Side-chain recognition in a minibinder for a pyridoxamine 5'-phosphate oxidase family protein

The target is a bacterial protein of the pyridoxamine 5'-phosphate oxidase family. Its site spans strands, loops and helices, mixing nonpolar patches with several arginines. The binder is an 84-residue helical miniprotein. All structures and binding changes described here are computed predictions, not laboratory measurements.

Target: MGREQWNNEVTTYVDKTRFAVLAYVREDGTPQLRSMGSFVPDGLKLYFSTRKDAAKVGEIGKQERITFFFEHEGQELNQWQNVHLAGPAARVEEGEEYRRAVQLLSERNPRFKERVEKGELPNIQLFRLDTEEVEFLDYGKGFGHVEKVTLRKSETV

Starting binder: MVMAGMDLVYDGSFFLDYIAELLRDNPNASEARLRRWRSKLRAVRAALRQYLPKSPKDAAEIRELIRRAEALIREVERRIRRLH

Folding the sequences together gives this model.
């Protein structure tokens, strides 16, 4: 009960976010931040997309762990919120999951839908973030209030 | 500050849509917010202009993104002028 409502609050916040930051560490140890505009939550998992020829495609595929950071523009300080989703990323292989991810991205993002309609999918790489940890900063529950949850594989049904 | 790490063509299109939405949804946005949005738009336009000669395959799309950024900058500047 409380967990399901909490998950919905996190998912809603992510879904209302228009631009997120992807964070990862390159093989040479350099932290990398990327502004990302194409993503959709599916529960606490996240699908996101990028051009196949972007340098980050190869960099993401080699990572044990990435983080997405979500923070809305224009928030009041005493109601400030943000979300971190962290875990491994995987490429979405052709099949039912791929079609579902395309459907979800298209429903959320008219620009993505337009690209699909123009036949641009072969140039787009889809990824799934298999979220293992969530951090929800929520100053509405008290200044500095942060909730952290580690997700177990048995909770992915 | 430039939008470091953003794919200028792919994510830039989403970013310009987002700024358009912000302008639509916030008709009374403060001058401080308007100036921040203008700064980001100018940075994206500058980066697109620099990238245009380096990516002939994307040139038509880059030119369109520049036009969209220019239109949004004009709208932001119009709103700032009304506040003065």
């Amino acid at each position: 009960m409380g967990r399901e409502q909490w998950n919905n609050e996190v998912t809603t916040y992510v879904d209302k976010t228009r631009f997120a930051v992807l964070a990862y560490v390159r093989e040479d140890g350099t932290p990398q931040l990327r502004s990302m505009g194409s993503f959709v939550p599916d529960g606490l998992k996240l699908y996101f997309s990028t051009r196949k020829d972007a340098a980050k495609v190869g960099e993401i595929g080699k990572q044990e762990r990435i983080t997405f950071f979500f923070e809305h523009e224009g928030q009041e300080l005493n109601q400030w919120q943000n979300v971190h989703l962290a875990g491994p990323a995987a490429r979405v292989e052709e099949g039912e999951e791929y079609r579902r991810a395309v459907q979800l991205l298209s429903e959320r993002n008219p620009r993505f839908k337009e690209r699909v309609e123009k036949g641009e999918l072969p140039n787009i790489q889809l990824f799934r973030l298999d979220t293992e940890e969530v951090e929800f900063l929520d100053y509405g529950k008290g200044f500095g209030h942060v909730e952290k949850v580690t997700l177990r594989k048995s909770e992915t049904v | 500050m430039v939008m470091a790490g953003m794919d200028l063509v792919y994510d830039g299109s989403f970013f310009l849509d987002y700024i358009a939405e912000l302008l639509r949804d916030n008709p009374n946005a403060s001058e401080a917010r308007l100036r921040r949005w203008r700064s980001k738009l100018r940075a994206v336009r500058a980066a697109l202009r620099q990238y245009l000669p380096k990516s002939p395959k994307d040139a038509a799309e880059i030119r369109e993104l520049i036009r969209r950024a220019e239109a949004l900058i004009r709208e932001v500047e119009r709103r700032i002028r009304r506040l003065h």

Each mutant carries replacements in the binder and is compared with the incumbent, the best design so far.

With Met6→Pro and Ser13→Asp, the complex is predicted to be more tightly bound, and this mutant becomes the incumbent. In the binder's first helix, Met6 lies against target Phe19 and Ser35, whereas Pro6 meets Arg51, Asp53 and Ala54. Asp13 trades serine's hydrogen bond to target Arg111 for salt bridges with Arg111 and Arg115. A carboxylate suits that basic pair, though either replacement could supply the gain.

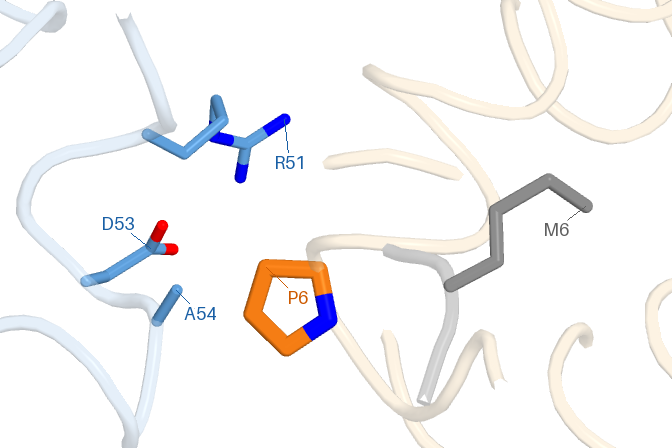
Met6→Pro near target Arg51, Asp53 and Ala54, with the old binder laid onto the new pose (old side chain gray, new orange, target blue). In every panel, a dashed line is a polar contact in that particular model; the description keeps to bonds found in a majority of the models.

The Phe14→Asn, Leu22→Lys, Trp37→Asn mutant is dropped, with far weaker predicted binding. Phe14, in the first helix, contacts target Phe19, Gly37, Ser38, Asn109, Arg111 and Phe112; asparagine keeps Phe19 and hydrogen-bonds to Asn109. Lys22 gains a salt bridge to target Glu73, but binder Arg33 loses one, and Asn37 gives up tryptophan's marginal contact there. The new polar contacts apparently fail to compensate.

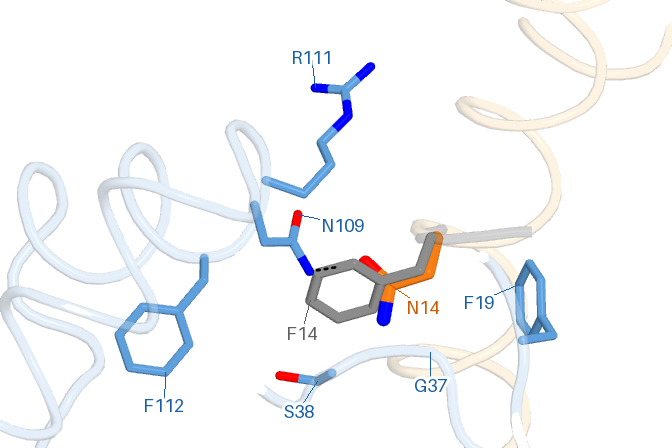
Phe14→Asn among target Phe19, Asn109, Arg111 and Phe112.

Versus the incumbent, Tyr10→Ile with Asp13→Asn is expected to bind far worse. Tyr10, also in the first helix, hydrogen-bonds to target Ser49 and rests against Thr50, Arg51, Arg115 and Ile124. Isoleucine lacks its ring and hydroxyl, and asparagine lacks Asp13's charge. Both losses could matter, but the mutant has no reliable placement to inspect.

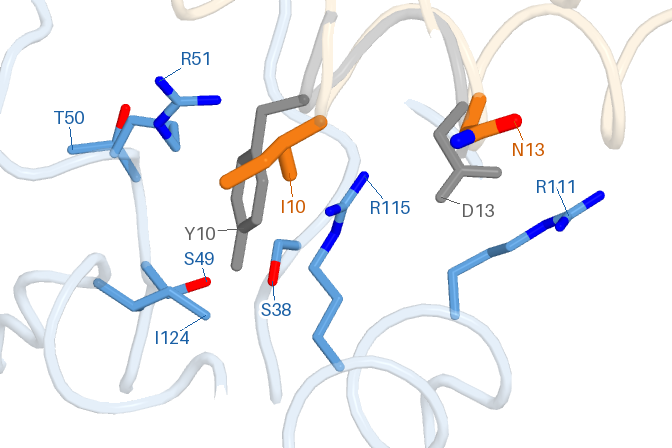
Tyr10→Ile and Asp13→Asn near target Ser49, Arg111 and Arg115.

With Val2→Tyr, the modelled complex seems more tightly bound, giving a new incumbent. This residue in the binder's N-terminal loop runs along target Leu33 to Ser35, making backbone hydrogen bonds to Ser35. Tyrosine preserves those bonds and also reaches target Val21, so added nonpolar contact may help here.

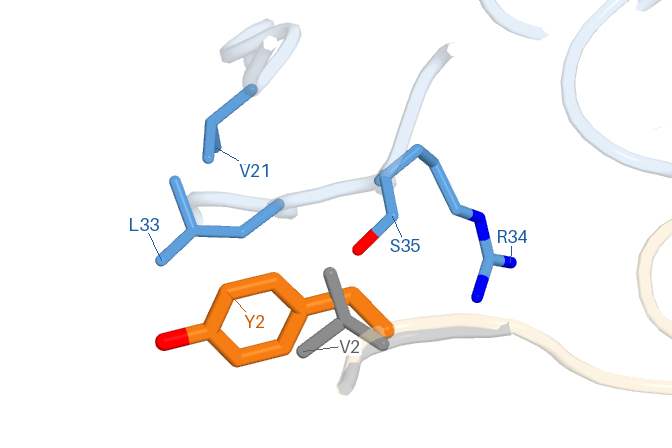
Val2→Tyr beside target Val21, Leu33, Arg34 and Ser35.

The Met1→Glu, Tyr10→Thr, Tyr18→Asn mutant is predicted to bind far worse and is set aside. In the incumbent, Met1 and Tyr18 both touch target Phe19, and Tyr18 also meets Arg18. Polar substitutes plausibly suit that aromatic surface poorly, while threonine is too short to mimic Tyr10. No dependable pose emerges, and the three effects cannot be separated.

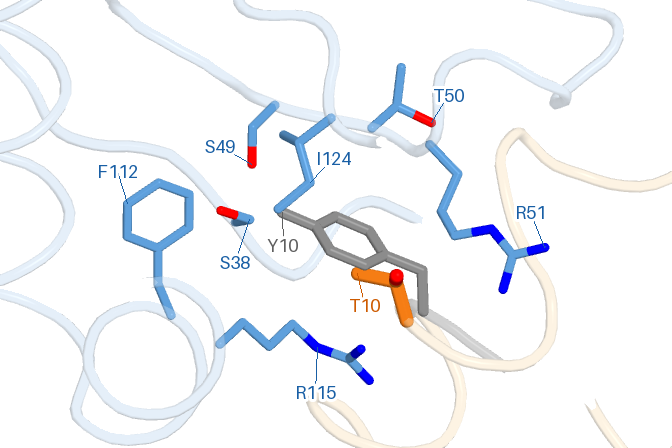
Tyr10→Thr near target Ser49, Arg51 and Ile124, with the mutant laid onto the earlier design's pose.

Against the incumbent, Glu61→Pro binds worse in the prediction. Glu61, in the third helix, forms a salt bridge with target Arg115; proline makes no lasting contact. The cost may come from the lost charge pair or from proline's disruption of helical hydrogen bonding.

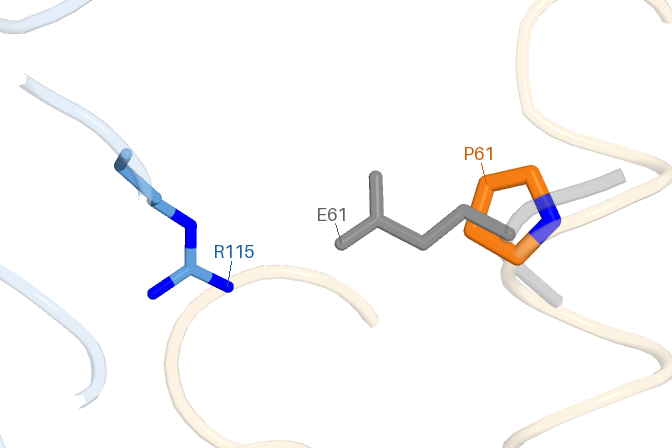
Glu61→Pro opposite target Arg115.

With Ala4→Glu, Glu21→Asp and Arg79→Gln, predicted binding tightens, and all three are carried forward. Ala4, in the N-terminal loop, only grazes target Arg34, whereas glutamate lies along it and forms a salt bridge. Asp21 retains the bridge to target Arg18, and position 79 has no steady contact either way. The new charge pair is the likeliest explanation, though it is not isolated.

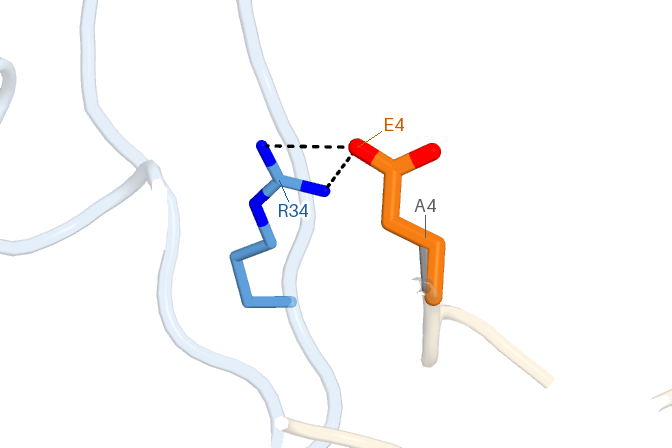
Ala4→Glu beside target Arg34.

The Glu4→Phe, Glu61→Phe mutant is dropped for weaker computed binding. The glutamates' bridges to target Arg34 and Arg115 give way to glancing contacts. Aromatic rings can stack on arginine, but these scarcely engage, and new salt bridges from binder Asp7 and Asp11 apparently do not make up the loss.

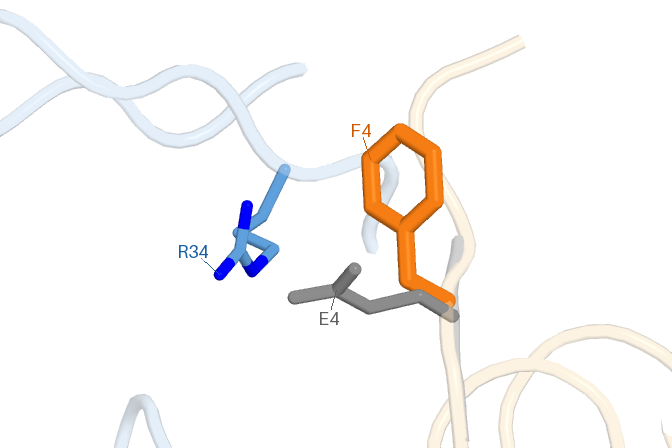
Glu4→Phe beside target Arg34.

Versus the incumbent, Tyr2→Val is predicted to bind about equally well, so tyrosine stays. Valine loses target Val21 but keeps Leu33, Arg34 and the backbone bonds to Ser35. Tyrosine's earlier advantage therefore seems to depend on the surrounding sequence, in a way the contacts do not explain.

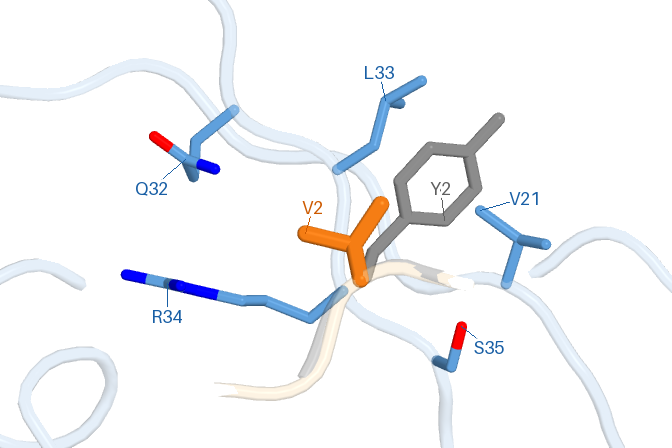
Tyr2→Val beside target Val21, Leu33, Arg34 and Ser35.

With Asp11→Phe and Phe14→Glu, the predicted complex is far more loosely bound. Phe11 exchanges aspartate's hydrogen bond to the target's Gly37 backbone for packing against Phe19 and Met36 to Ser38. Glu14 touches target Phe19 and Arg111 without forming a salt bridge. An unpaired charge in this partly nonpolar recess may be costly, as may the lost hydrogen bond.

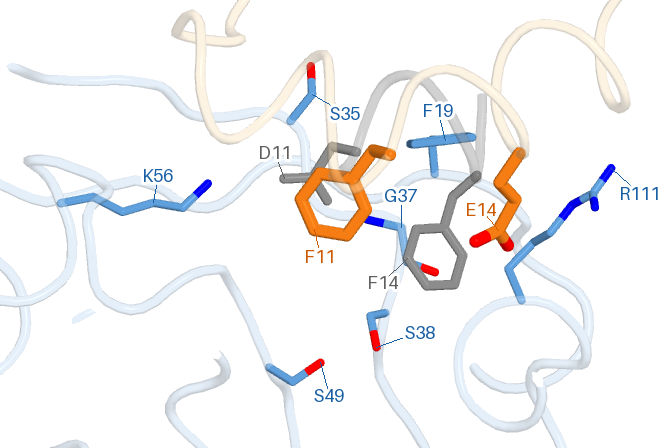
Phe14→Glu and Asp11→Phe near target Phe19, Gly37, Ser38 and Arg111.

The Phe14→Gln, Asp58→Gln mutant is discarded, its modelled binding far weaker. Gln14 hydrogen-bonds to target Asn109 but loses the ring's contact with Phe112. In the third helix, Gln58 only brushes target Arg51, where aspartate makes a salt bridge. Either a sheltered amide or the missing charge could be responsible.

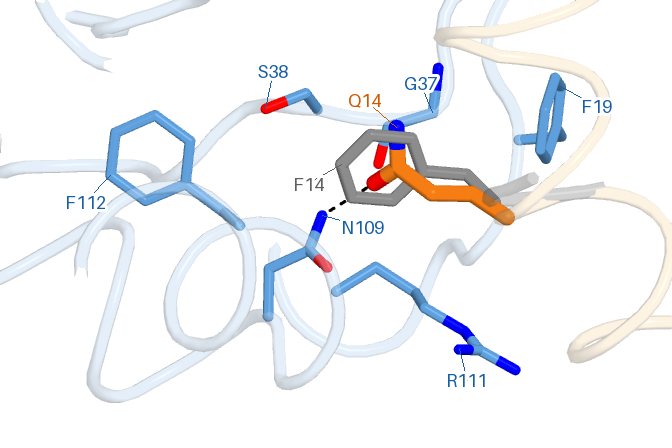
Phe14→Gln among target Gly37, Ser38, Asn109, Arg111 and Phe112.

Compared with the incumbent, Phe14→Ala is expected to bind about as well, and phenylalanine is retained. Alanine gives up the ring's contacts and touches only target Phe19, while binder Asp7, Val9 and Tyr10 gain hydrogen bonds that may compensate. The ring thus appears dispensable. The earlier losses may reflect polarity at position 14 or the accompanying replacements.

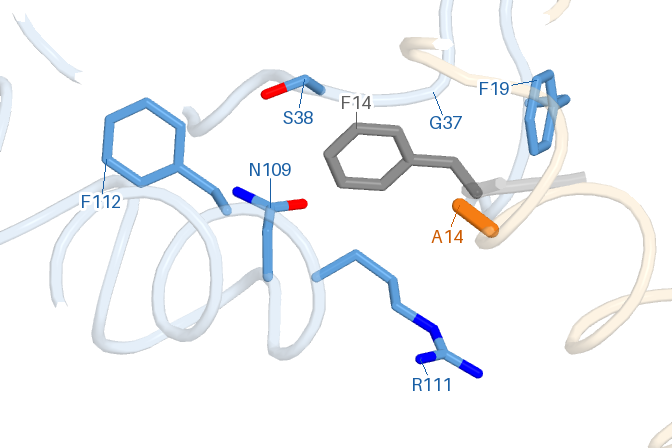
Phe14→Ala near target Phe19, Gly37, Arg111 and Phe112.

With Met3→Glu and Asp58→Glu, the computed complex is much looser. Residue 3 leaves target Phe19 to pair with Arg34, and its neighbour Tyr2 loses its packing on target Val21, Leu33 and Arg34. Glu58 keeps aspartate's charge yet loses the bridge to target Arg51, suggesting that length matters there. The loop shift and the broken bridge may both contribute.

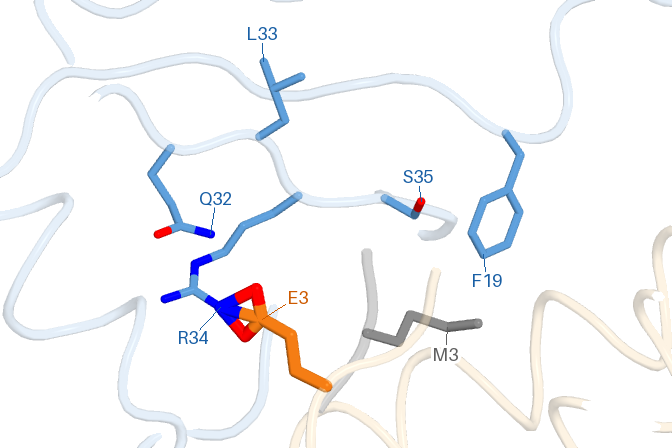
Met3→Glu near target Phe19 and Arg34.

The Glu4→Gly, Arg33→Ile mutant is predicted to bind worse and is dropped. Salt bridges to target Arg34 and Glu73 disappear, and neither new residue holds a contact. Trp37, near residue 33 in the binder's second helix, also stops packing against Glu73. The loss is consistent with these charge pairs being useful.

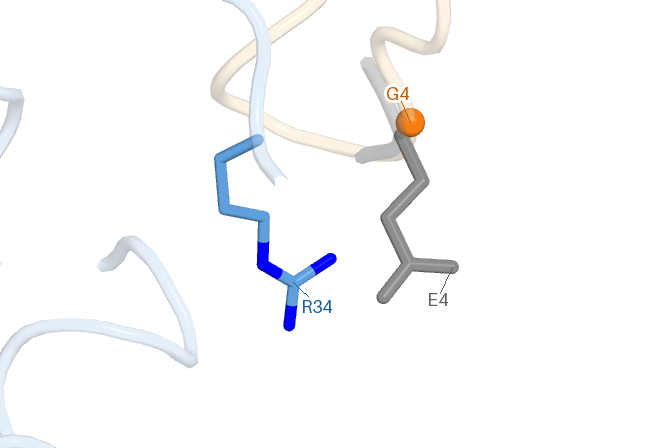
Glu4→Gly beside target Arg34.

Versus the incumbent, Phe15→Val with Leu22→Lys and Arg68→Tyr binds far worse in the prediction. Valine shrinks a side chain that rests on target Phe19, lysine adds charge near target Glu73, and tyrosine removes a positive charge close to target Arg111. The last two look harmless electrostatically, which casts suspicion on position 15, but without a trustworthy pose the cause remains open.

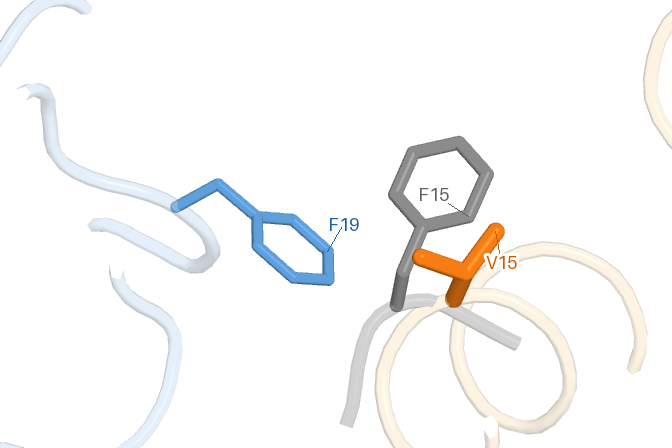
Phe15→Val beside target Phe19.

The best design overall carries Val2→Tyr, Ala4→Glu, Met6→Pro, Ser13→Asp, Glu21→Asp and Arg79→Gln. It has a confidently modelled interface and is predicted to bind far better than the start.

Final binder: MYMEGPDLVYDGDFFLDYIADLLRDNPNASEARLRRWRSKLRAVRAALRQYLPKSPKDAAEIRELIRRAEALIREVERQIRRLH

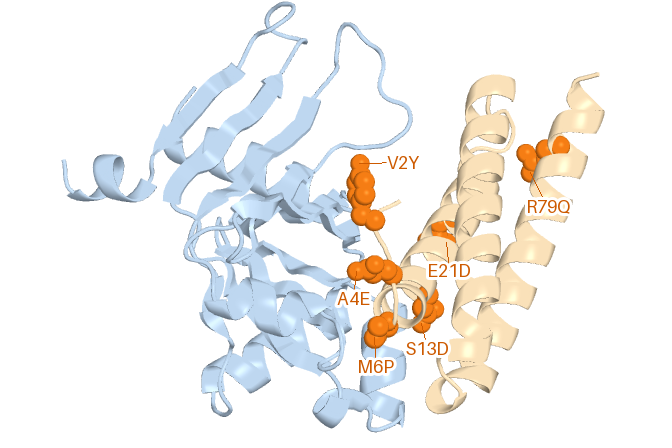
The final complex, with the target pale blue, the binder pale orange and side chains changed from the start as orange spheres.

The predictions favor a binder that combines nonpolar packing with well-placed carboxylates. Its Tyr10 reaches target Ser49 and Ile124, while Met1, Met3, Phe15 and Tyr18 cover target Phe19. Its N-terminal backbone pairs with target Ser35, with tyrosine or valine at position 2, and Pro6 sits by target Ala54. Binder Glu4, Asp13, Asp21, Asp58 and Glu61 meet the target's arginines, Asp11 bonds to the Gly37 backbone, and Arg33 pairs with target Glu73. Position 14 accepts phenylalanine or alanine.

The predictions disfavor proline at 61, polar residues at 14, smaller residues at 10, and exchanging the Phe19 contacts or established salt bridges for other chemistry. Apart from Pro61, these cautions rest on combined replacements, so they point to sensitive regions rather than proven individual requirements.